Substitutions in a nanobody designed against a Nitrospira HPt domain-containing protein

Target, the HPt domain-containing protein from Nitrospira: MMHHHAEPGSDKIPVRIDSSLEAIIPGFLANRQRDLTTIESCLKQGDLNTIRMLGHRMKGDGGGYGFDQISVIGDQLERAAMAHNLSALQDHLKGLKDFLARVEIVYIH

Starting nanobody, numbered sequentially along the chain: QVQLVESGGGLVQPGGSLRLSCAASGSISSKYPMGWYRQAPGEQRESVASMGSDDDALYADSVKGRFTISRDNAKNTVALQMNSLKPEDTAVYYCHAGLYTRRTNLKYWGQGTQVTVSS

Predicted structure:
């Protein structure tokens, strides 16, 4: 199975989403963009508990709307926050930012 | 096995209100989004409102400010408060609970409840 190994800013990450969700998916992604901003602020302030809580929510909700990668990143953020691992938090935050910048929705029937 | 049971549909005049409710029988993980879709005659079924496990409500633009989704995770229920109803809201409304992933496509639907907005 080929591993997706994309350079920053070079490729889009296609995500196939049932077209019946088209009306609400933009709102879902906008909410994740707000989460990214909140986590960036929390990291600067050392508020790891809020990062843990947001990671937990993201882990739970991502796959529910067809974004398995968002659930993976949410789990990573939650675990890193619980471990007080700032280096891992920075890495996973960069991963979230990269995913949100590169995701491209392909609506399917 | 999960069954979804809707209630609260009916006939109302423009500007009126209805509250839809949906209860799941059996166990549904609180991780699964629950929400409402609608289908008017001759149209495709479309998402109206959805709520993930943690109060993250999503709405179609056509209903924002008029409809409010709420969820009780302990009872596996979701409700849709519909205010300022318009004739274009006329449709069969379906409760939905499901997981949309490439690996799994678990979807549960109610039988639907008719909402008719007519003067």
């Amino acid at each position: 199975m080929m591993h997706h190994h994309a350079e920053p800013g070079s490729d889009k990450i296609p995500v196939r989403i049932d077209s019946s969700l088209e009306a609400i998916i933009p709102g879902f992604l906008a909410n994740r963009q707000r989460d990214l901003t909140t986590i960036e602020s929390c990291l600067k302030q050392g508020d790891l508990n809020t990062i843990r809580m947001l990671g937990h929510r993201m882990k739970g909700d991502g796959g529910g709307y067809g974004f398995d990668q968002i659930s993976v990143i949410g789990d990573q953020l939650e675990r890193a926050a619980m471990a007080h691992n700032l280096s891992a938090l920075q890495d996973h935050l960069k991963g979230l930012k990269d995913f949100l910048a590169r995701v491209e929705i392909v609506y399917i029937h | 096995q999960v069954q979804l049971v809707e209630s609260g549909g009916g006939l109302v005049q423009p500007g009126g209100s209805l509250r839809l409710s949906c209860a799941a029988s059996g166990s549904i993980s609180s991780k699964y989004p629950m929400g409402w879709y609608r289908q008017a005659p001759g149209e495709q079924r479309e998402s109206v409102a959805s709520m993930g496990s943690d109060d993250d409500a999503l709405y179609a633009d056509s209903v924002k400010g008029r409809f409010t989704i709420s969820r009780d995770n302990a009872k596996n229920t979701v409700a849709l408060q519909m205010n300022s109803l318009k004739p274009e809201d006329t449709a069969v409304y379906y409760c939905h609970a499901g997981l949309y992933t490439r690996r799994t496509n678990l979807k549960y639907w109610g039988q639907g409840t008719q909402v008719t907005v007519s003067s």

All structures and effects were predicted by computation, and none was measured experimentally.

(1) The starting nanobody served as the first template for P33A/L99R. P33 in CDR1 had packed against target G64 and Y65, and L99 in CDR3 against target G63. The design was a poorer predicted binder. A33 kept both partners, whereas R99 only grazed target G63 and G64, and a new salt bridge from binder R102 to target D68 did not compensate. Reduced nonpolar packing at either position may have been responsible.

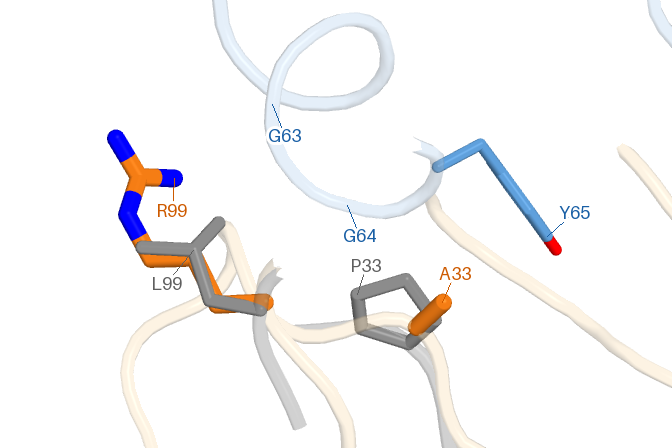
P33A/L99R beside target G63, G64 and Y65, with old side chains in gray, new ones in orange and target residues in blue. In every panel, a dashed line is a polar contact in that particular model; some don't hold up in repeat predictions, and the text doesn't count them.

(2) S50W/M51W changed two CDR2 residues. S50 had packed against and hydrogen-bonded to target Y65, which M51 scarcely reached. The design ranked far lower, and no reliable complex was obtained. Two tryptophans probably could not fit where a small serine had met the tyrosine, although their effects were not separated.

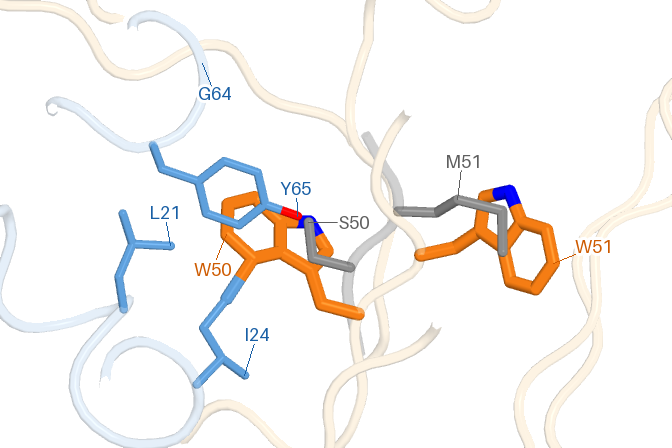
S50W/M51W with target L21, I24, G64 and Y65.

(3) P33S/Y100F/T101P altered CDR1 and CDR3. P33 had rested on target G64 and Y65. Y100 had packed against target D18, L21 and Y65 and formed backbone hydrogen bonds with G64 and G66, while T101 had contacted target G63 and D68. A much weaker binder was predicted. S33 and F100 retained only marginal contacts, and P101 had no stable partner. Proline, which restricts the backbone and lacks an amide hydrogen, may have disturbed the loop.

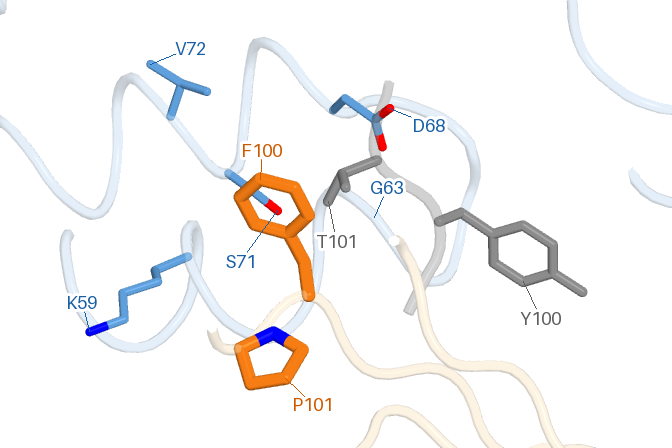
Y100F/T101P near target K59, G63, D68, S71 and V72, with the old binder superimposed on the new pose.

(4) D56E lengthened a CDR2 side chain that had formed a hydrogen bond with target N31 and a salt bridge with R32, close to the like charge of target D61. The design was a better predicted binder and became the template. E56 kept these interactions, packed against N31 and added a salt bridge to target R57. Binder T101 also gained a backbone hydrogen bond with target G63. The extra methylene apparently let one carboxylate reach both arginines.

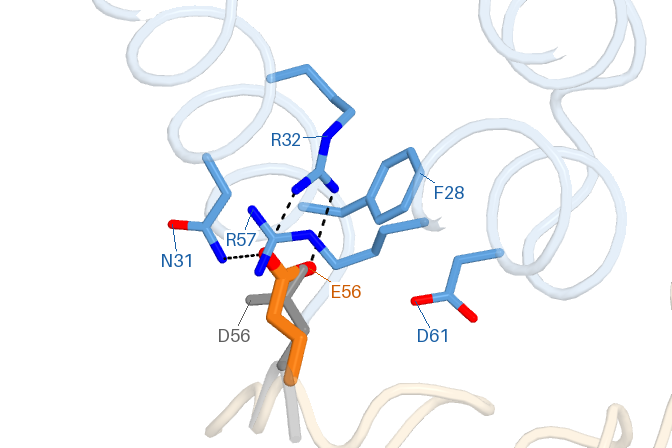
D56E among target F28, N31, R32, R57 and D61.

(5) Y100L/T101A reduced two CDR3 side chains. In the current template, Y100 had packed against target L21, and T101 had contacted target G63 and bonded to its backbone. The pair was predicted to be advantageous and was carried forward. L100 only brushed L21, while A101 packed against target Y65. Binder framework residues Y37 and S47 gained contact with L21, and binder R103 with target D18, although binder R102 lost a hydrogen bond to target D68. The smaller residues may have let the framework settle closer.

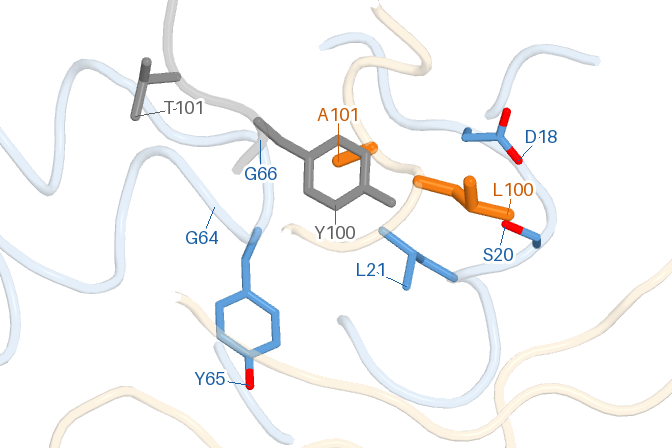
Y100L/T101A near target D18, S20, L21 and G64 to G66, with the old binder superimposed on the new pose.

(6) In E56D/L58Y/L100D, the residues replaced were E56, the partner of target N31, R32 and R57; L58 in CDR2, which had covered target I24, G27, F28 and Y65; and L100, which had lightly touched target L21. The combination was predicted to be highly damaging. D56 still paired with both arginines but lost N31, Y58 added N31 to the leucine's partners, and D100 made no lasting contact. The two salt bridges were thus not sufficient, but no single cause could be identified.

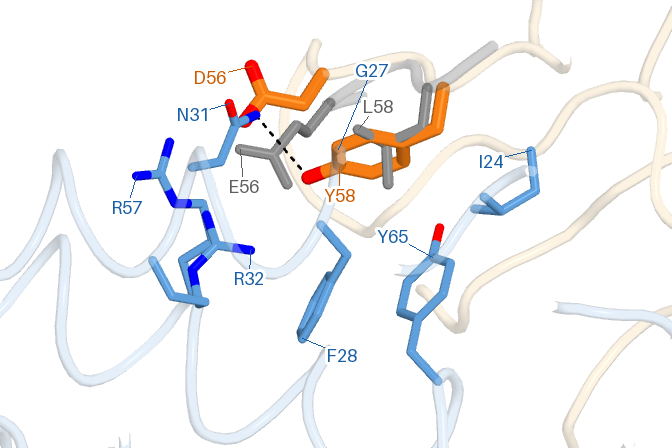
L58Y and E56D with target I24, G27, F28, N31, R32, R57 and Y65.

(7) P33L/S53I/D54Q involved CDR1 and CDR2. P33 had packed against target G64 and Y65, S53 had hydrogen-bonded to target D61 through backbone and side chain, and D54 had lain against target R57. Expected to be a stronger binder, this design became the template. L33 kept both partners, I53 kept the backbone bond, and Q54 stayed on R57 while reaching the backbone of target M53 with a hydrogen bond. Binder A101, R102 and R103 lost contacts. The new bond, a larger nonpolar residue at 33 or less negative charge near D61 could each have helped.

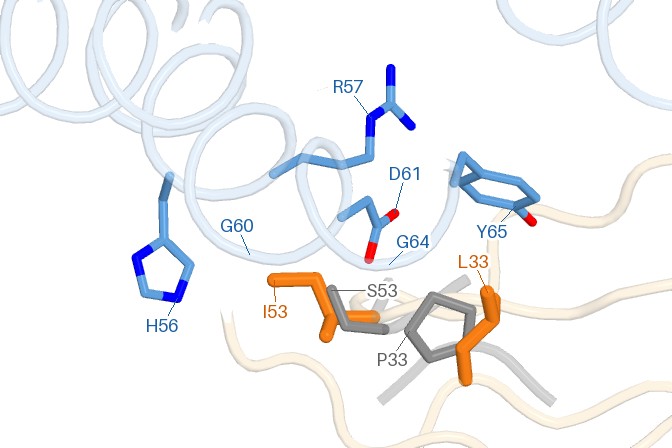
S53I and P33L with target H56, R57, G60, D61, G64 and Y65.

(8) L58Y was made alone, replacing the leucine that covered target I24, G27, F28 and Y65. The design ranked lower. Y58 gained a hydrogen bond to target R32 and contact with N31, but no longer packed against G27. This largely nonpolar patch appeared to suit a compact aliphatic side chain better than a longer ring with a polar tip.

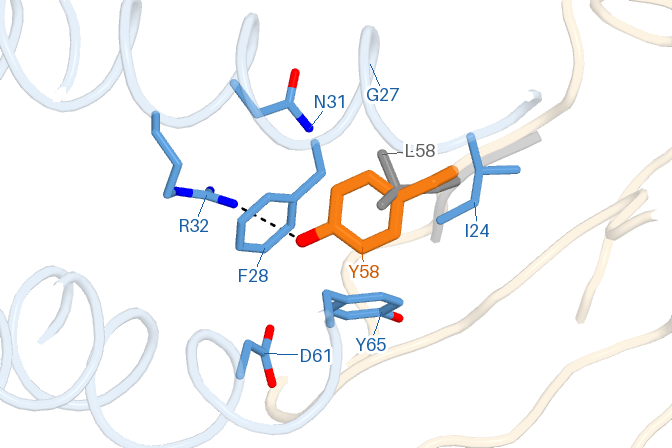
L58Y with target I24, G27, F28, N31, R32, D61 and Y65.

(9) L100S replaced a CDR3 leucine that by then made only glancing contact with target G60, D61 and G64. The substitution was predicted to be tolerated, with essentially no change in rank, and the template was kept. S100 was similarly peripheral, near target G60, G63 and G64, which suggested that the leucine side chain contributed little.

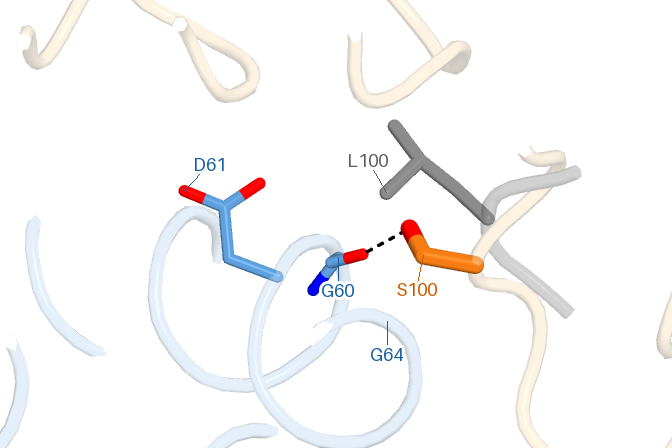
L100S near target G60, D61 and G64.

(10) E56L/L58Y/L100W replaced the glutamate engaging target N31, R32 and R57, the leucine on the target patch around F28, and the loosely placed L100. The result was a far poorer predicted binder. L56 kept only packing against R57. Y58 hydrogen-bonded to R32, and W100 contacted target G63, G64 and S71 and hydrogen-bonded to D68. These gains probably could not offset the lost carboxylate, and L58Y had already been unfavorable alone.

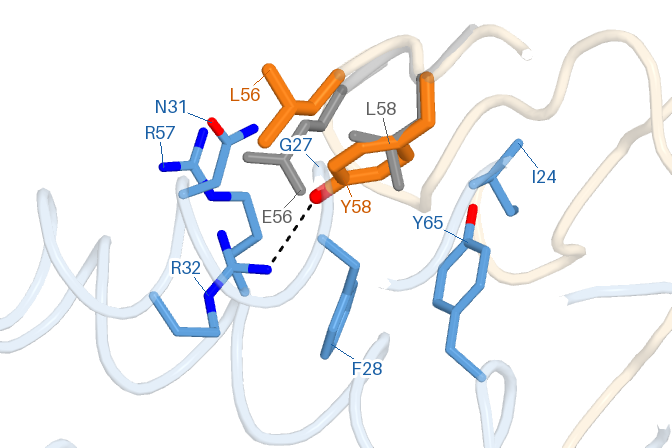
L58Y and E56L with target I24, G27, F28, N31, R32, R57 and Y65.

(11) E56L/R102Y/T104Q combined a change to the partner of target N31, R32 and R57 with two in CDR3, where R102 had no stable contact and T104 skimmed target G63. The design ranked far lower. L56 hardly reached R57, neither new CDR3 residue engaged the target, and binder Q54 lost its bond to target M53. Since the replaced CDR3 residues had touched so little, removal of the glutamate was the likeliest cause.

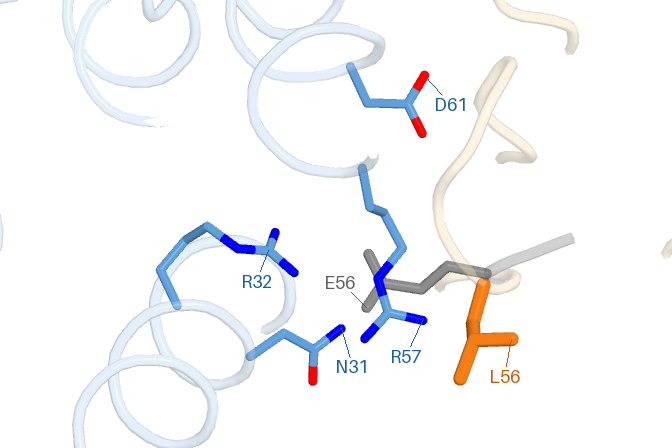
E56L with target N31, R32, R57 and D61.

(12) R102F exchanged a charged CDR3 residue, which had no persistent target partner, for an aromatic one. Predicted binding was about the same, and the template was retained. F102 also stayed clear of the target, consistent with a position outside the interface.

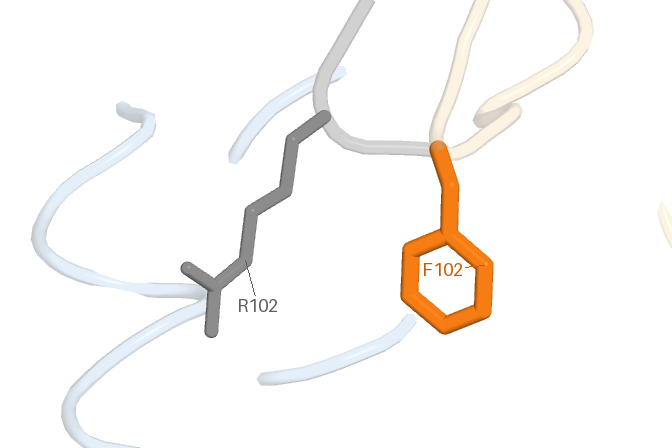
R102F, with the old binder superimposed on the new pose and no target residue near enough to be drawn.

(13) G52H/I53R changed adjacent CDR2 residues. G52 had just reached target D61, to which the I53 backbone was hydrogen-bonded. The design was expected to be a much weaker binder. H52 packed against and hydrogen-bonded to D61, but R53 lost the backbone bond and formed no salt bridge. Binder Q54 lost its bond to target M53, and binder E56 lost target R57. Added bulk probably displaced the loop, despite the apparent charge match between arginine and D61.

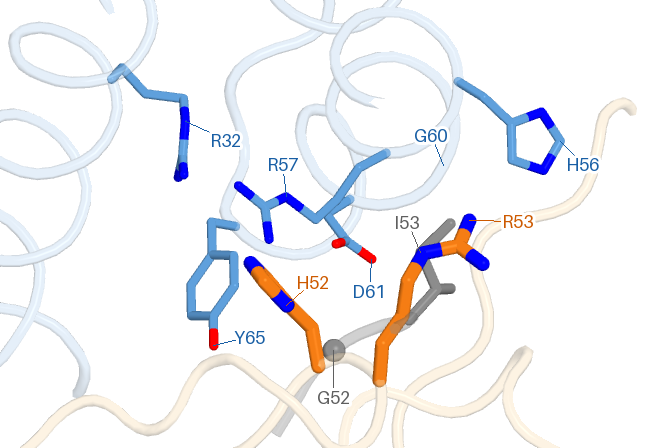
G52H/I53R with target R32, H56, R57, G60, D61 and Y65.

(14) Q54L/L58Y/Y59L lay wholly in CDR2. Q54 had contacted target R57 and the backbone of M53, L58 had covered the target patch around F28, and Y59 had grazed target A23 and I24. The substitutions were predicted to be damaging. L54 stayed on R57 but could not form the hydrogen bond, Y58 again gave up target G27 while bonding to R32, and L59 remained marginal. Because L58Y alone had also lowered the rank, the cost of the other two was uncertain.

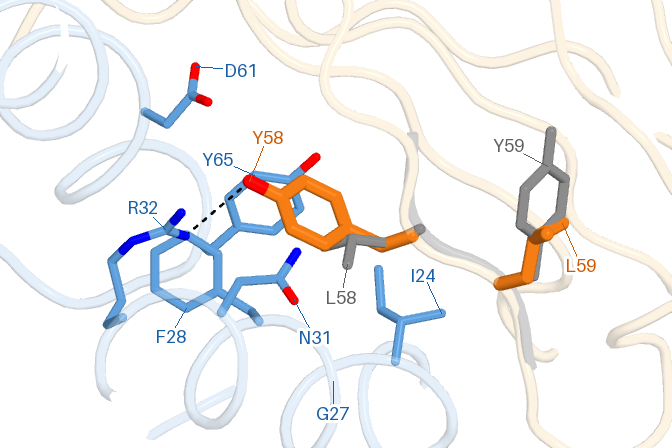
L58Y and Y59L with target I24, G27, F28, N31, R32, D61 and Y65.

(15) E56W/Y59V/A101S replaced E56, with its polar bonds to target N31, R32 and R57; Y59, at the edge of target A23 and I24; and A101, which lacked a stable contact. The design was a much poorer predicted binder. W56 packed broadly against target F28, R32, R57, M58 and D61, while V59 and S101 made only slight contact. Binder Q54 shifted from target M53 to D61, and binder K107 paired with target D18. Wider packing apparently did not replace the glutamate's salt bridges and hydrogen bond.

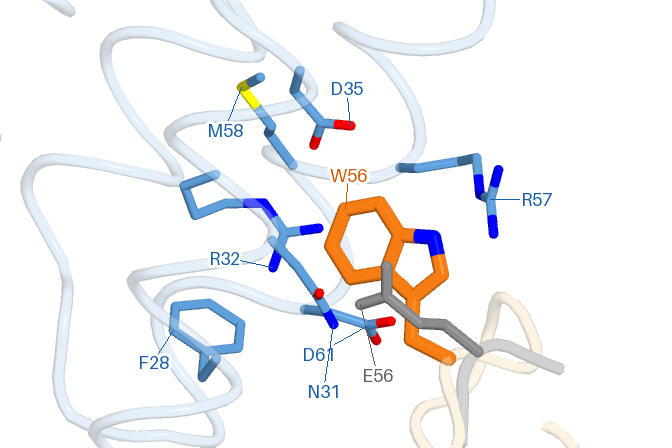
E56W among target F28, N31, R32, D35, R57, M58 and D61.

(16) I53S/Q54A/E56V shortened three CDR2 residues, which had bonded respectively to target D61, to the backbone of target M53, and to target N31, R32 and R57. The design ranked far below the template. S53 regained its side-chain bond to D61, but A54 and V56 merely packed against R57. Loss of the polar interactions at both positions was the probable reason.

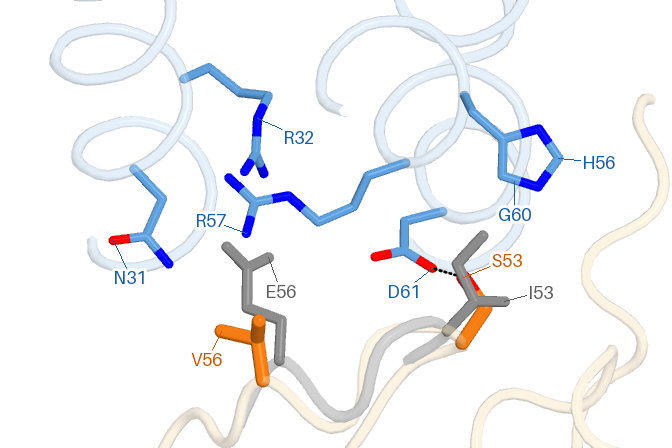
E56V and I53S with target N31, R32, H56, R57, G60 and D61.

(17) L33K/G52K/R102G changed one residue in each CDR. L33 had packed against target G64 and Y65, G52 had lain just within reach of target D61, and R102 had no stable partner. A much weaker binder was expected. K33 kept the leucine's contacts, and G102 remained unengaged. K52 packed against target G60 and D61 and bonded to the G60 backbone, but binder I53 lost its bond to D61, and binder Q54 lost both target M53 and R57. As with histidine, a side chain at 52 seemed to dislodge its neighbors, although the charge at 33 may also have contributed.

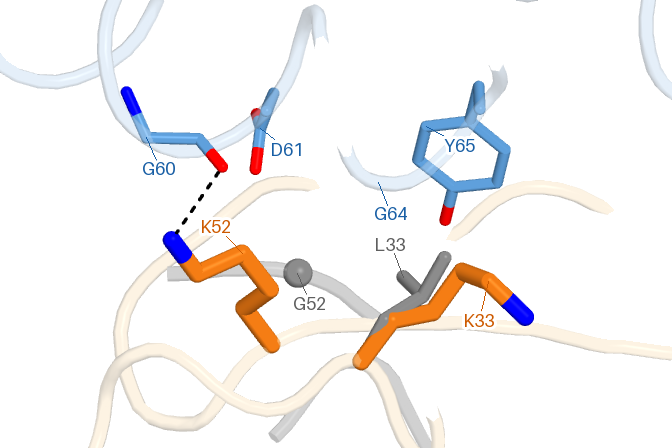
L33K and G52K with target G60, D61, G64 and Y65.

Design 7 was the best overall. It carried P33L/S53I/D54Q/D56E/Y100L/T101A, ranked far above the starting nanobody and had a confidently predicted interface.

Final sequence: QVQLVESGGGLVQPGGSLRLSCAASGSISSKYLMGWYRQAPGEQRESVASMGIQDEALYADSVKGRFTISRDNAKNTVALQMNSLKPEDTAVYYCHAGLLARRTNLKYWGQGTQVTVSS

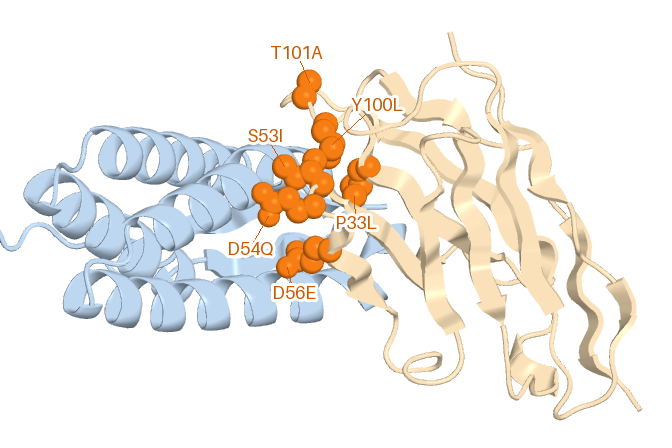
The final complex, with the target in pale blue, the binder in pale orange and side chains that differ from the start as orange spheres.

The predictions favored a binder that met the target's helices mainly through CDR2. The clearest preferences, each supported by a single substitution, were glutamate over aspartate at binder position 56, reaching target N31, R32 and R57, and leucine over tyrosine at 58, covering target I24, G27, F28 and Y65. Every design with a nonpolar residue at 56 ranked far lower, though all carried other substitutions.

Less directly, the predictions favored a small hydroxyl residue at binder position 50 and a nonpolar one at 33, both against target Y65. They also favored glycine at 52, a backbone at 53 free to bond to target D61, and glutamine at 54 to reach the backbone of target M53. Framework Y37 and S47 completed the interface at target S20 and L21. CDR3 contributed little direct contact in the final model, and serine at 100 and phenylalanine at 102 were each tolerated. The changes to avoid, on these predictions, were bulk at positions 50 to 52, tyrosine at 58 and loss of the carboxylate at 56, even where the replacement added contacts of its own.